Mutating a minibinder against a Chromatiaceae protein-tyrosine-phosphatase

The binder covered a patch of the target, a protein-tyrosine-phosphatase from Chromatiaceae, made mostly of loops with a short stretch of helix. This surface offered two neighbouring aspartates, a tyrosine and exposed leucines to a helical minibinder of 63 residues. All structures and binding outcomes here were predictions from a modelled interface, not measurements.

Target sequence: MFDKILILCTANICRSPLAEVAMRKALKDSDRHAQTRSAGINALVGHPADPDAQTIASRHGMDLSDHRAVQVDRDLLHWANLILVMEDAHRAELRSRDPDSSGKVLLLGHWVQSQIPDPYLQGLDMFEQTMTLIQRSVACWIERI

Starting binder: MSEEKFKRMMERYRTMFKGDFKSHFKFLLKTGIVSESDVDEIIDLMKKHGEYEALKQLKEYLQ

Predicted complex (target, then binder):
């Protein structure tokens, strides 16, 4: 049972905050009580979510206004029993810095056979496309966990 | 780089990075969102749009 889910992107201001609230909503809508957290592999610690991420979350009925970026560390990696990342490079970096966690690191887009590209500075249309891909990925994960 | 991406870059420099373009540019390089080959175009856009404080900071960073 995967009840401690950690979602990572690079900076923790665009993709992983969106994925965190999307997963949390999907879990709630499915009557599941898993904990969902997000962090950055190289985080802009203390920064709020990107303004476009906040706009897209709000458009989808979710709120990122209280999000503050956090740096992933060993304690957080060990807390999680499922770690979801955006890109193959993220998986490779985590394998290098904490090999013991590598067995629980998978792509968020694994079940849709896709990585999730960084939408930073690309505009609201790209953030919406990213959110759609995130939501599809989350829906697949809900069926498997 | 499009005019719209440049304008978003300047907006984030002012808001999220609180007027610290050196820190914003370092972040853009580290994440691969820009590369060193983009520098001349960014400088041209800064001049075109009157972003002289960001231009000053970029030139200081590149020294």
């Amino acid at each position: 049972m995967f009840d401690k889910i950690l979602i990572l992107c690079t900076a923790n201001i665009c993709r992983s905050p969106l994925a965190e609230v999307a997963m949390r909503k999907a879990l709630k809508d499915s009557d599941r009580h898993a904990q969902t957290r997000s962090a950055g592999i190289n985080a802009l610690v203390g920064h709020p979510a990107d303004p476009d991420a906040q706009t897209i979350a709000s458009r989808h009925g979710m709120d990122l206004s209280d999000h503050r970026a956090v740096q992933v560390d060993r304690d957080l990696l060990h807390w999680a029993n499922l770690i979801l990342v955006m890109e193959d490079a993220h998986r490779a970096e985590l394998r290098s810095r904490d090999p013991d966690s590598s067995g629980k690191v998978l792509l968020l887009g694994h079940w849709v056979q896709s990585q999730i590209p960084d939408p930073y500075l690309q505009g609201l249309d790209m953030f919406e496309q990213t959110m759609t891909l995130i939501q599809r990925s989350v829906a697949c994960w809900i069926e498997r966990i | 780089m499009s005019e719209e991406k440049f304008k978003r870059m300047m907006e984030r420099y002012r808001t999220m990075f609180k007027g610290d373009f050196k820190s914003h540019f370092k972040f853009l390089l580290k994440t691969g969102i820009v590369s060193e080959s983009d520098v001349d175009e960014i400088i041209d856009l800064m001049k075109k749009h009157g972003e002289y404080e960001a231009l000053k900071q970029l030139k200081e960073y590149l020294q």

On the binder's first helix, Arg12 formed salt bridges with target Asp50 and Asp52, while Lys5, Arg8 and Met9 gathered around target Leu121. Binder Met16 lay against target Asp50 and Pro51, and binder Phe17 against target Leu44 and His47. From the second helix and the following loop, His24, Phe27, Leu28 and Ile33 surrounded target Tyr120, and Lys30 reached target Asn42. Each variant was made from the best design so far, and its mutations were kept only if predicted binding improved.

1. R8Y+R12Y replaced two arginines. Arg8 had touched target Leu121 and Gly123, hydrogen-bonding to the leucine's backbone, and Arg12 had paired with the target aspartates. Following these mutations, the binder was predicted to bind far more weakly than the starting design. No reliable bound arrangement emerged. Tyrosine cannot supply a positive charge, so lost salt bridges were a plausible cause.

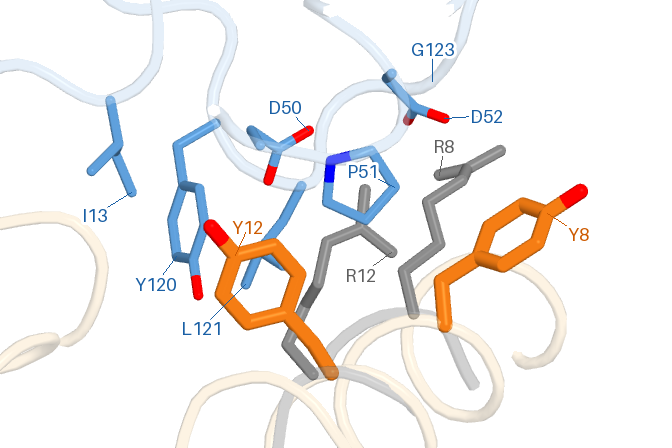
R8Y+R12Y overlaid on the earlier design's pose, with old side chains gray, new ones orange and target residues, including Asp50, Asp52 and Leu121, blue. In every panel, a dashed line is a polar contact in that particular model; some don't hold up in repeat predictions, and the text doesn't count them.

2. R8A+K30H changed the arginine bonded to the backbone of target Leu121 and the lysine resting on target Asn42. The prediction was reduced binding. His30 gained a hydrogen bond to that asparagine, but Ala8 only grazed the leucine, and binder Met9 lost its contact there too. The losses around the leucine probably outweighed the new bond.

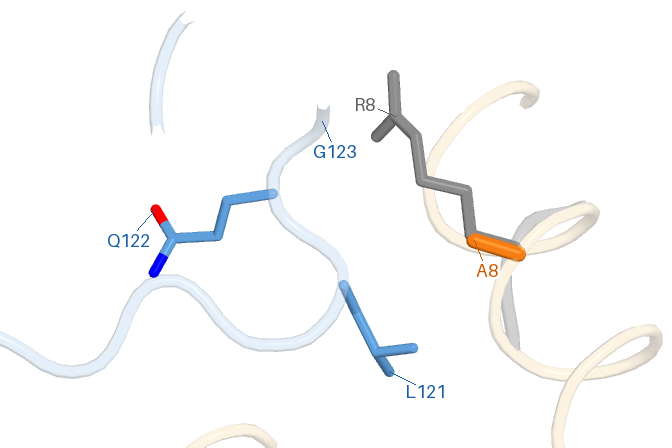
R8A beside target Leu121, Gln122 and Gly123.

3. H24Y+K47E altered His24, which hydrogen-bonded to target Tyr120, and Lys47, a third-helix residue with no lasting target contact. Judged against the starting design, the variant's predicted hold was firmer, and it became the best design so far. Tyr24 kept the hydrogen bond, and Glu47 stayed out of contact. Binder Thr31 gained target Thr10, while binder Met16 and Leu28 eased off target Pro51 and Tyr120, respectively. The larger ring may have seated the helix better, although the charge reversal could also have contributed.

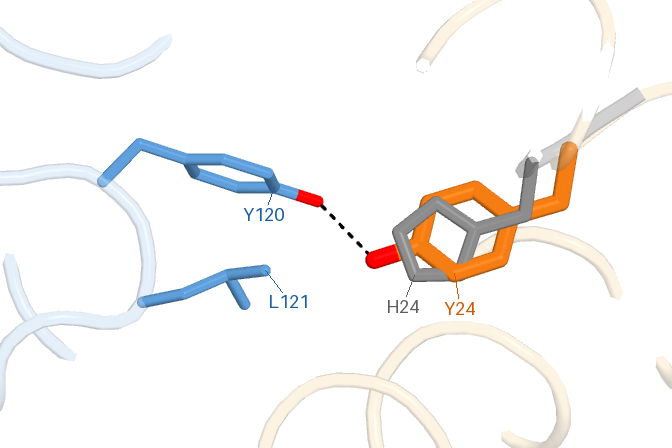
H24Y beside target Tyr120 and Leu121.

4. M16F+Y24H replaced the methionine lying on target Asp50 and returned the partner of target Tyr120 to histidine. With these changes, the binder was expected to bind more weakly than the best design so far. Phe16 spread over target Ile13 and the stretch from His47 to Pro51, and His24 retained the hydrogen bond. The contacts did not explain the decline, but a preference for tyrosine at binder position 24 would fit it.

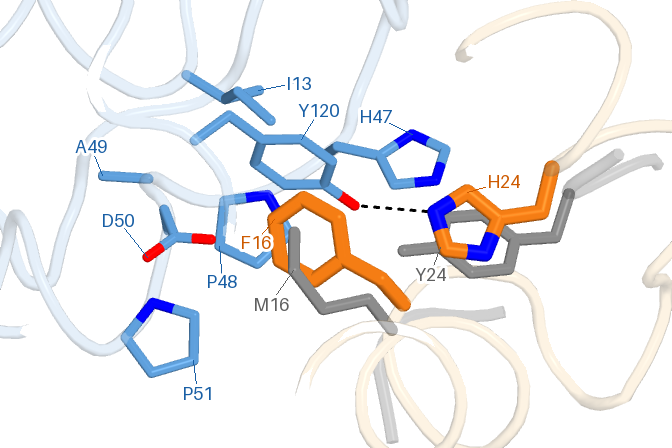
M16F+Y24H with target Ile13, His47 through Pro51, and Tyr120.

5. Y24F+L28I removed the hydroxyl from the residue bonded to target Tyr120 and reshaped a leucine that only brushed the same tyrosine. The computed result was reduced binding. Phe24 made no hydrogen bond, and both new residues merely skimmed the target. Binder Met9, Phe17 and Thr31 also lost contacts, suggesting that the bond had helped position the wider interface.

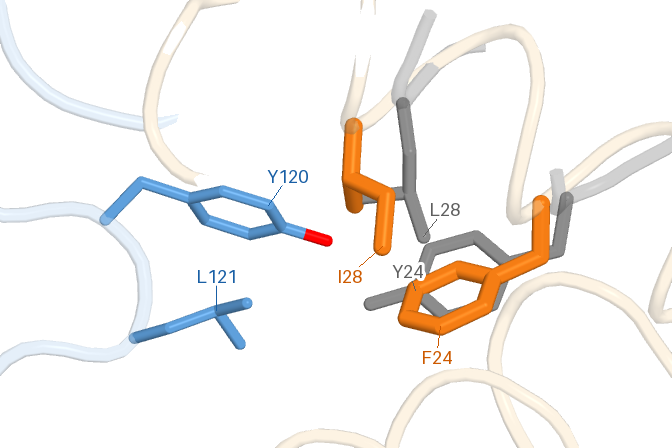
Y24F+L28I near target Tyr120 and Leu121.

6. R12F+I33F put phenylalanines in place of the arginine bridging target Asp50 and Asp52 and the loop isoleucine touching target Tyr120. Against the best design so far, the predicted hold was far looser. The binder could not be placed with confidence. A nonpolar ring would leave the aspartates without their charged partner, and added bulk in the loop may have compounded this.

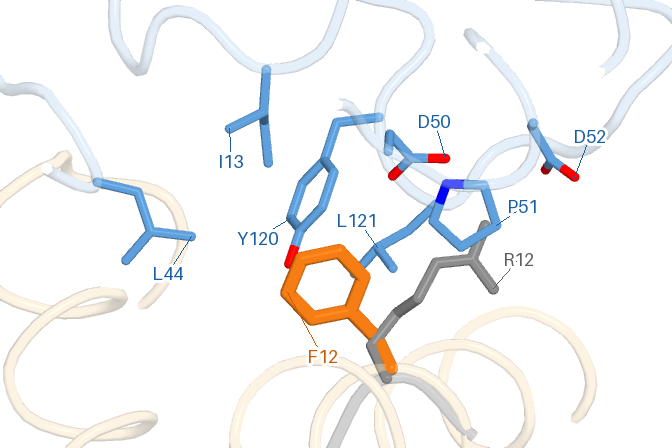
R12F with target Asp50, Pro51, Asp52 and Tyr120.

7. R8E+F27W reversed the charge beside target Leu121 and Gly123 and enlarged the ring lying among target Ala11, Leu44 and Tyr120. Following this pair, modelled binding was much weaker. Trp27 kept the same partners, whereas Glu8 lost the backbone hydrogen bond and sat near target Asp52. Repulsion between the acids was a likely contributor, though a cost from tryptophan could not be excluded.

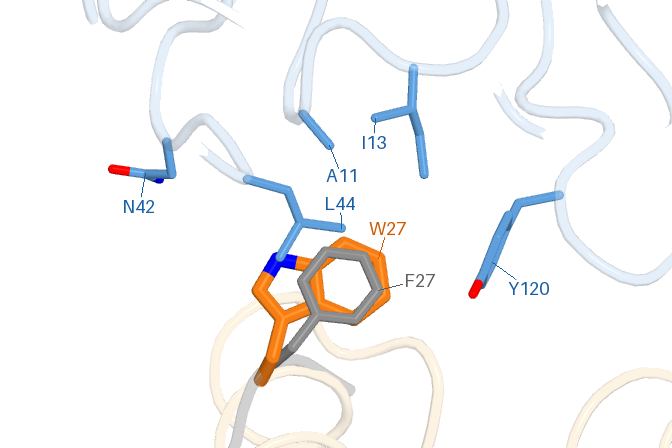
F27W among target Ala11, Leu44 and Tyr120.

8. M9G+F27H removed the side chain resting on target Leu121 and made the ring against target Ala11, Leu44 and Tyr120 smaller and more polar. The prediction was sharply reduced binding. Gly9 hardly reached the target, and His27 retained only target Leu44. Lost hydrophobic contact probably mattered, and glycine may also have destabilized the first helix.

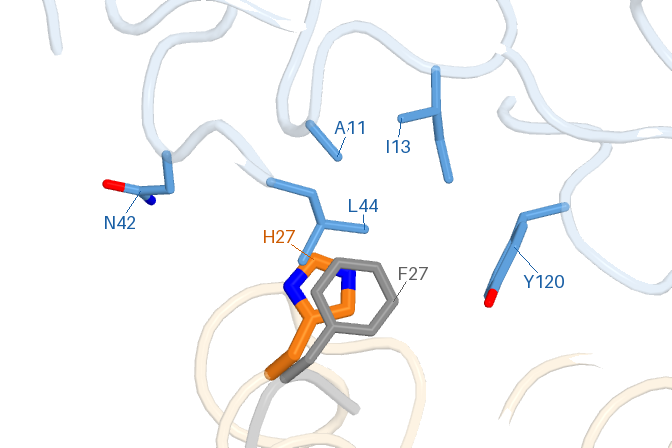
F27H with target Ala11, Leu44 and Tyr120.

9. M16F+F17L changed adjacent residues, Met16 on target Asp50 and Phe17 on target Leu44 and His47. Compared with the best design so far, the variant's modelled grip was much looser. Phe16 shifted to target Pro48 and Pro51, while Leu17 kept only target His47. Leucine apparently could not span the surface that the aromatic ring had covered, although either mutation could have been costly.

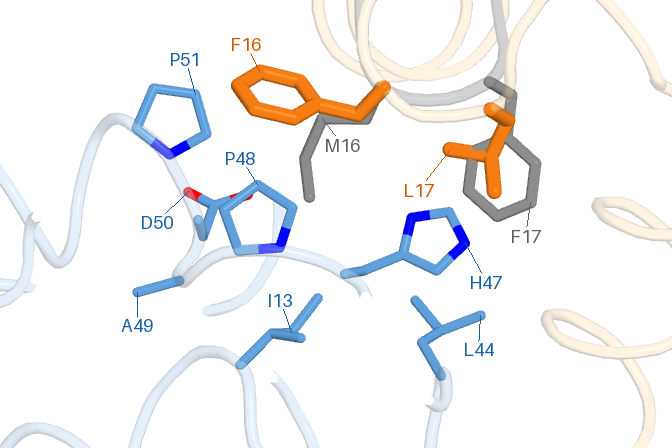
M16F+F17L near target Leu44, His47, Pro48 and Pro51.

10. F17L+K30G shortened the residue spanning target Leu44 and His47 and removed the side chain touching target Asn42. After these mutations, the binder was predicted to bind far more weakly. Leu17 only grazed the histidine, Gly30 made no stable contact, and binder Phe27 came away from target Tyr120. Trimming both side chains seemed to leave this side of the interface poorly supported.

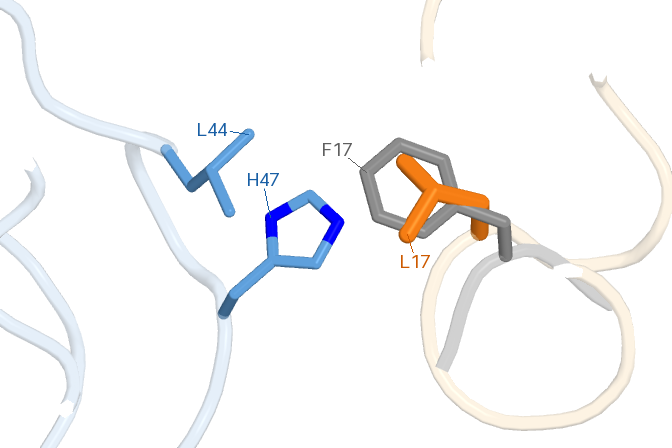
F17L beside target Leu44 and His47.

11. M16Y+Y24F exchanged the methionine on target Asp50 and the tyrosine bonded to target Tyr120. The calculation pointed to greatly reduced binding. Tyr16 lay on target His47 and Pro48, while Phe24 again lacked the hydrogen bond and binder Thr31 again left target Thr10. The missing bond was a likely cost, perhaps worsened by the rigid ring at binder position 16.

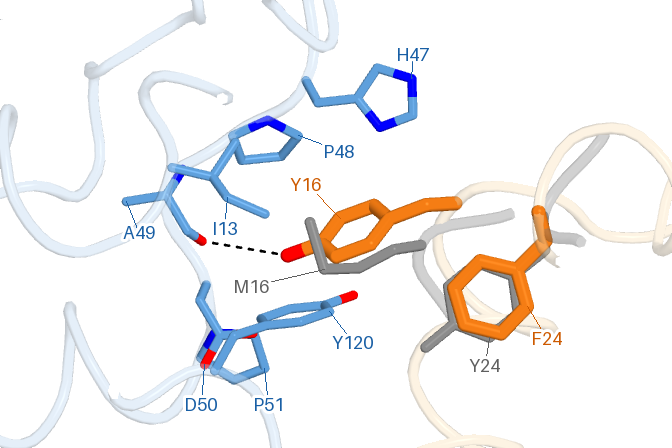
M16Y+Y24F with target His47, Pro48, Asp50 and Tyr120.

12. M9V+R12S shortened both the methionine against target Leu121 and the arginine paired with target Asp50 and Asp52. Relative to the best design so far, the expected hold was far looser. No dependable binding geometry was found. Arg12 had now given way to aromatic and small polar residues with the same result, which implicated its charge and reach, though it was never mutated alone.

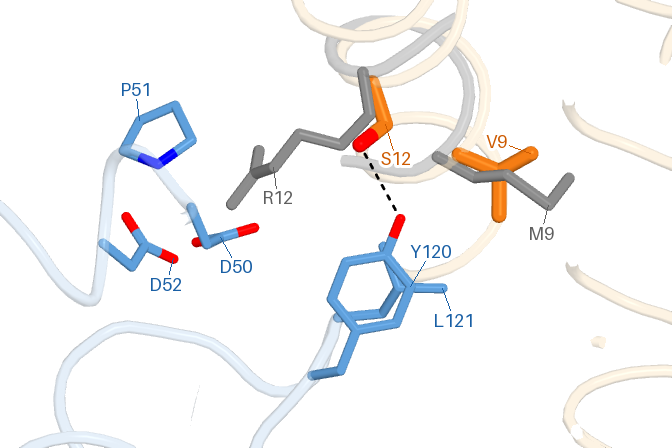
M9V+R12S with target Asp50, Asp52 and Leu121.

13. R8N+F27L replaced the arginine on target Leu121 and Gly123 and the ring among target Ala11, Leu44 and Tyr120. Following the change, computed binding was much weaker. Asn8 preserved the backbone hydrogen bond but missed target Gly123, and Leu27 reached only target Leu44. Keeping that bond was evidently not enough when both side chains covered less surface.

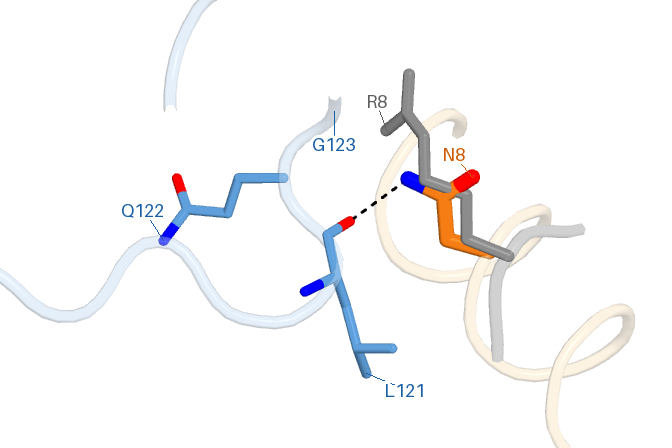
R8N beside target Leu121, Gln122 and Gly123.

14. F17Y+F27A added a hydroxyl to the ring on target Leu44 and His47 and removed the ring on target Ala11, Leu44 and Tyr120. The predicted effect was a large loss of binding. Tyr17 hydrogen-bonded to the histidine but left the leucine, which Ala27 scarcely reached. Binder Thr31 moved onto that leucine, but neither this nor the new bond appeared to replace the aromatic packing.

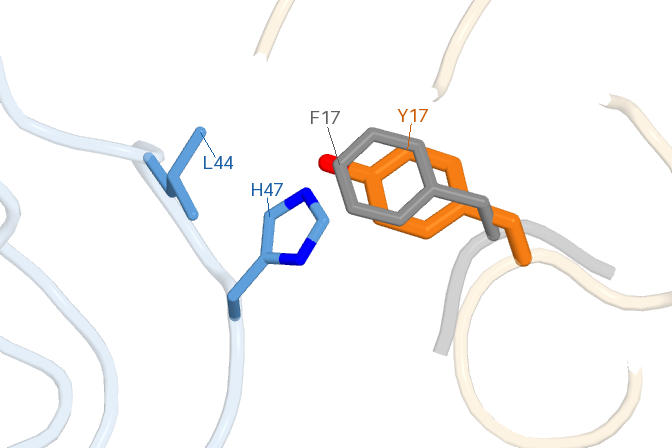
F17Y beside target Leu44 and His47.

15. K5I+T31S changed the lysine lying on target Leu121 and the threonine touching target Thr10. Judged against the best design so far, the predicted hold was firmer, and both mutations were carried forward alongside H24Y+K47E. Ile5 only brushed target Leu121 and Gln122, and Ser31 had no persistent contact. The contacts therefore did not explain the gain, and neither mutation could be credited alone.

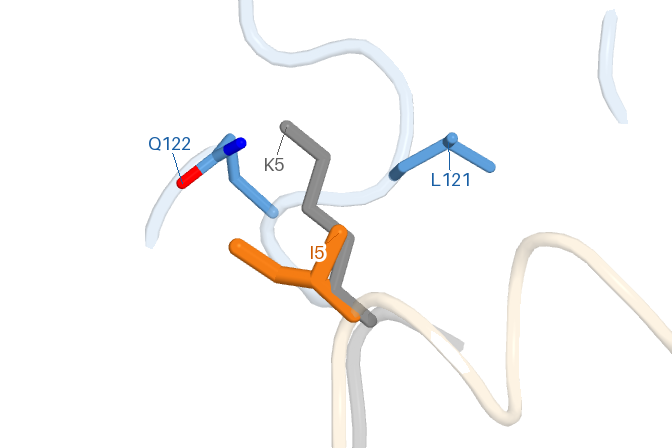
K5I near target Leu121 and Gln122.

16. E11D+S23K altered residues on the first and second helices, neither in regular contact with the target. With these mutations, the binder was predicted to bind about as strongly as before, so they were not kept. Asp11 and Lys23 also stayed clear of the target, which probably explained why a shorter acid and an added charge mattered little.

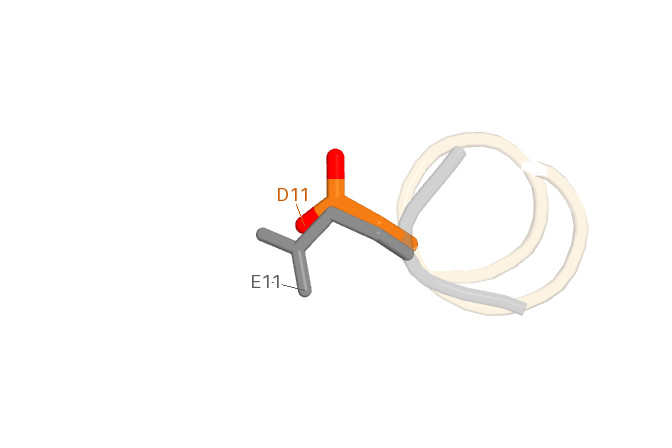
E11D, with no target residue close enough to draw.

17. E11D+V34I combined the same shortening with a change to a loop valine, also out of contact with the target. The prediction was essentially unchanged binding, and the best design so far stood. Neither new side chain engaged the target, consistent with conservative changes being tolerated outside the interface.

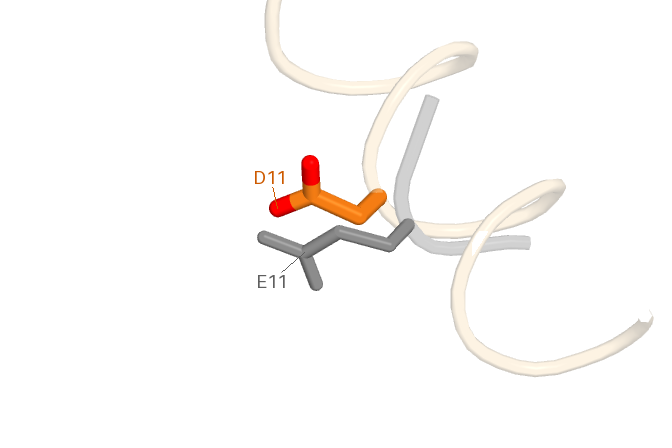
E11D on the binder, without any target residue in drawing range.

18. Y24V+K30H replaced the tyrosine bonded to target Tyr120 and the lysine against target Asn42. Beside the best design so far, this variant had a looser modelled hold. Neither new residue maintained a contact. Binder Leu28 settled onto target Tyr120, while binder Met9 left target Leu121. Valine, short and nonpolar, could not replace the hydrogen bond, which probably accounted for part of the loss.

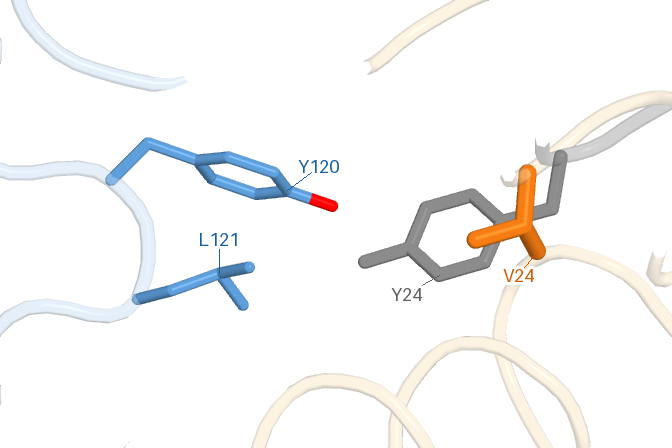
Y24V near target Tyr120 and Leu121.

19. R8I+M16F changed the arginine on target Leu121 and Gly123 and the methionine that now rested on target Pro48. Following these mutations, the binder was expected to bind far more weakly. Ile8 still touched the leucine but lost the backbone bond and the glycine contact. Phe16 covered target Ile13, His47, Pro48 and Pro51, a broader footprint that apparently could not make up for the arginine and may have carried its own cost.

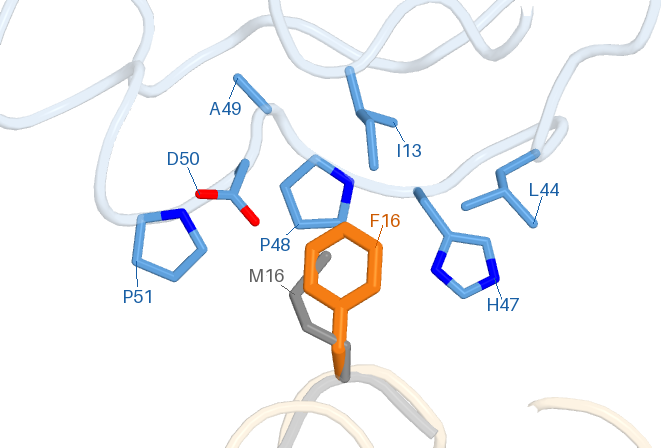
M16F with target Ile13, His47, Pro48 and Pro51.

The best design overall was variant 15, carrying K5I+H24Y+T31S+K47E. It was predicted to bind more strongly than the starting design, and its interface was modelled with confidence.

Final binder: MSEEIFKRMMERYRTMFKGDFKSYFKFLLKSGIVSESDVDEIIDLMEKHGEYEALKQLKEYLQ

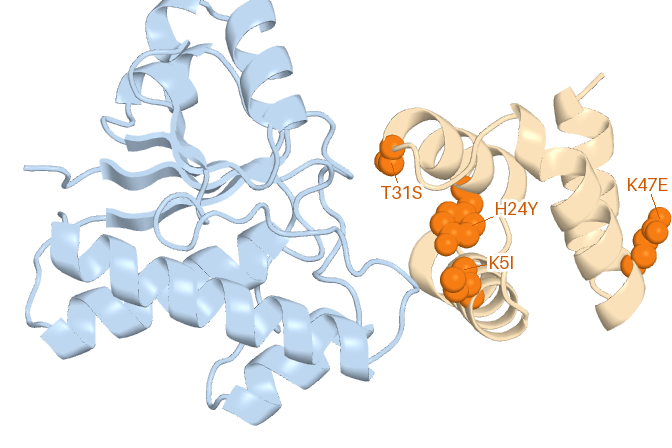
The whole final complex, with the target pale blue, the binder pale orange and side chains that differ from the start shown as orange spheres.

Because mutations came in pairs, the preferences of individual positions remained inferences. The predictions favored two long, positive side chains on the binder's first helix: Arg12 to pair with target Asp50 and Asp52, and Arg8 to bond to the backbone of target Leu121 while reaching Gly123. They favored binder Phe17 and Phe27 as hydrophobic rings around target Leu44, and binder Tyr24 as the hydrogen-bonding partner of target Tyr120. Binder Met9, Met16, Lys30 and Ile33 supplied the surrounding packing.

The predictions disfavored variants that removed either arginine, put an acid near target Asp52, made either phenylalanine smaller or more polar, or gave up the bond to target Tyr120. Variants with a ring at binder position 16 also fared worse, even when it touched more of the target. The favored designs left the arginines and phenylalanines intact, kept the bond to the target's tyrosine, and varied the positions around them.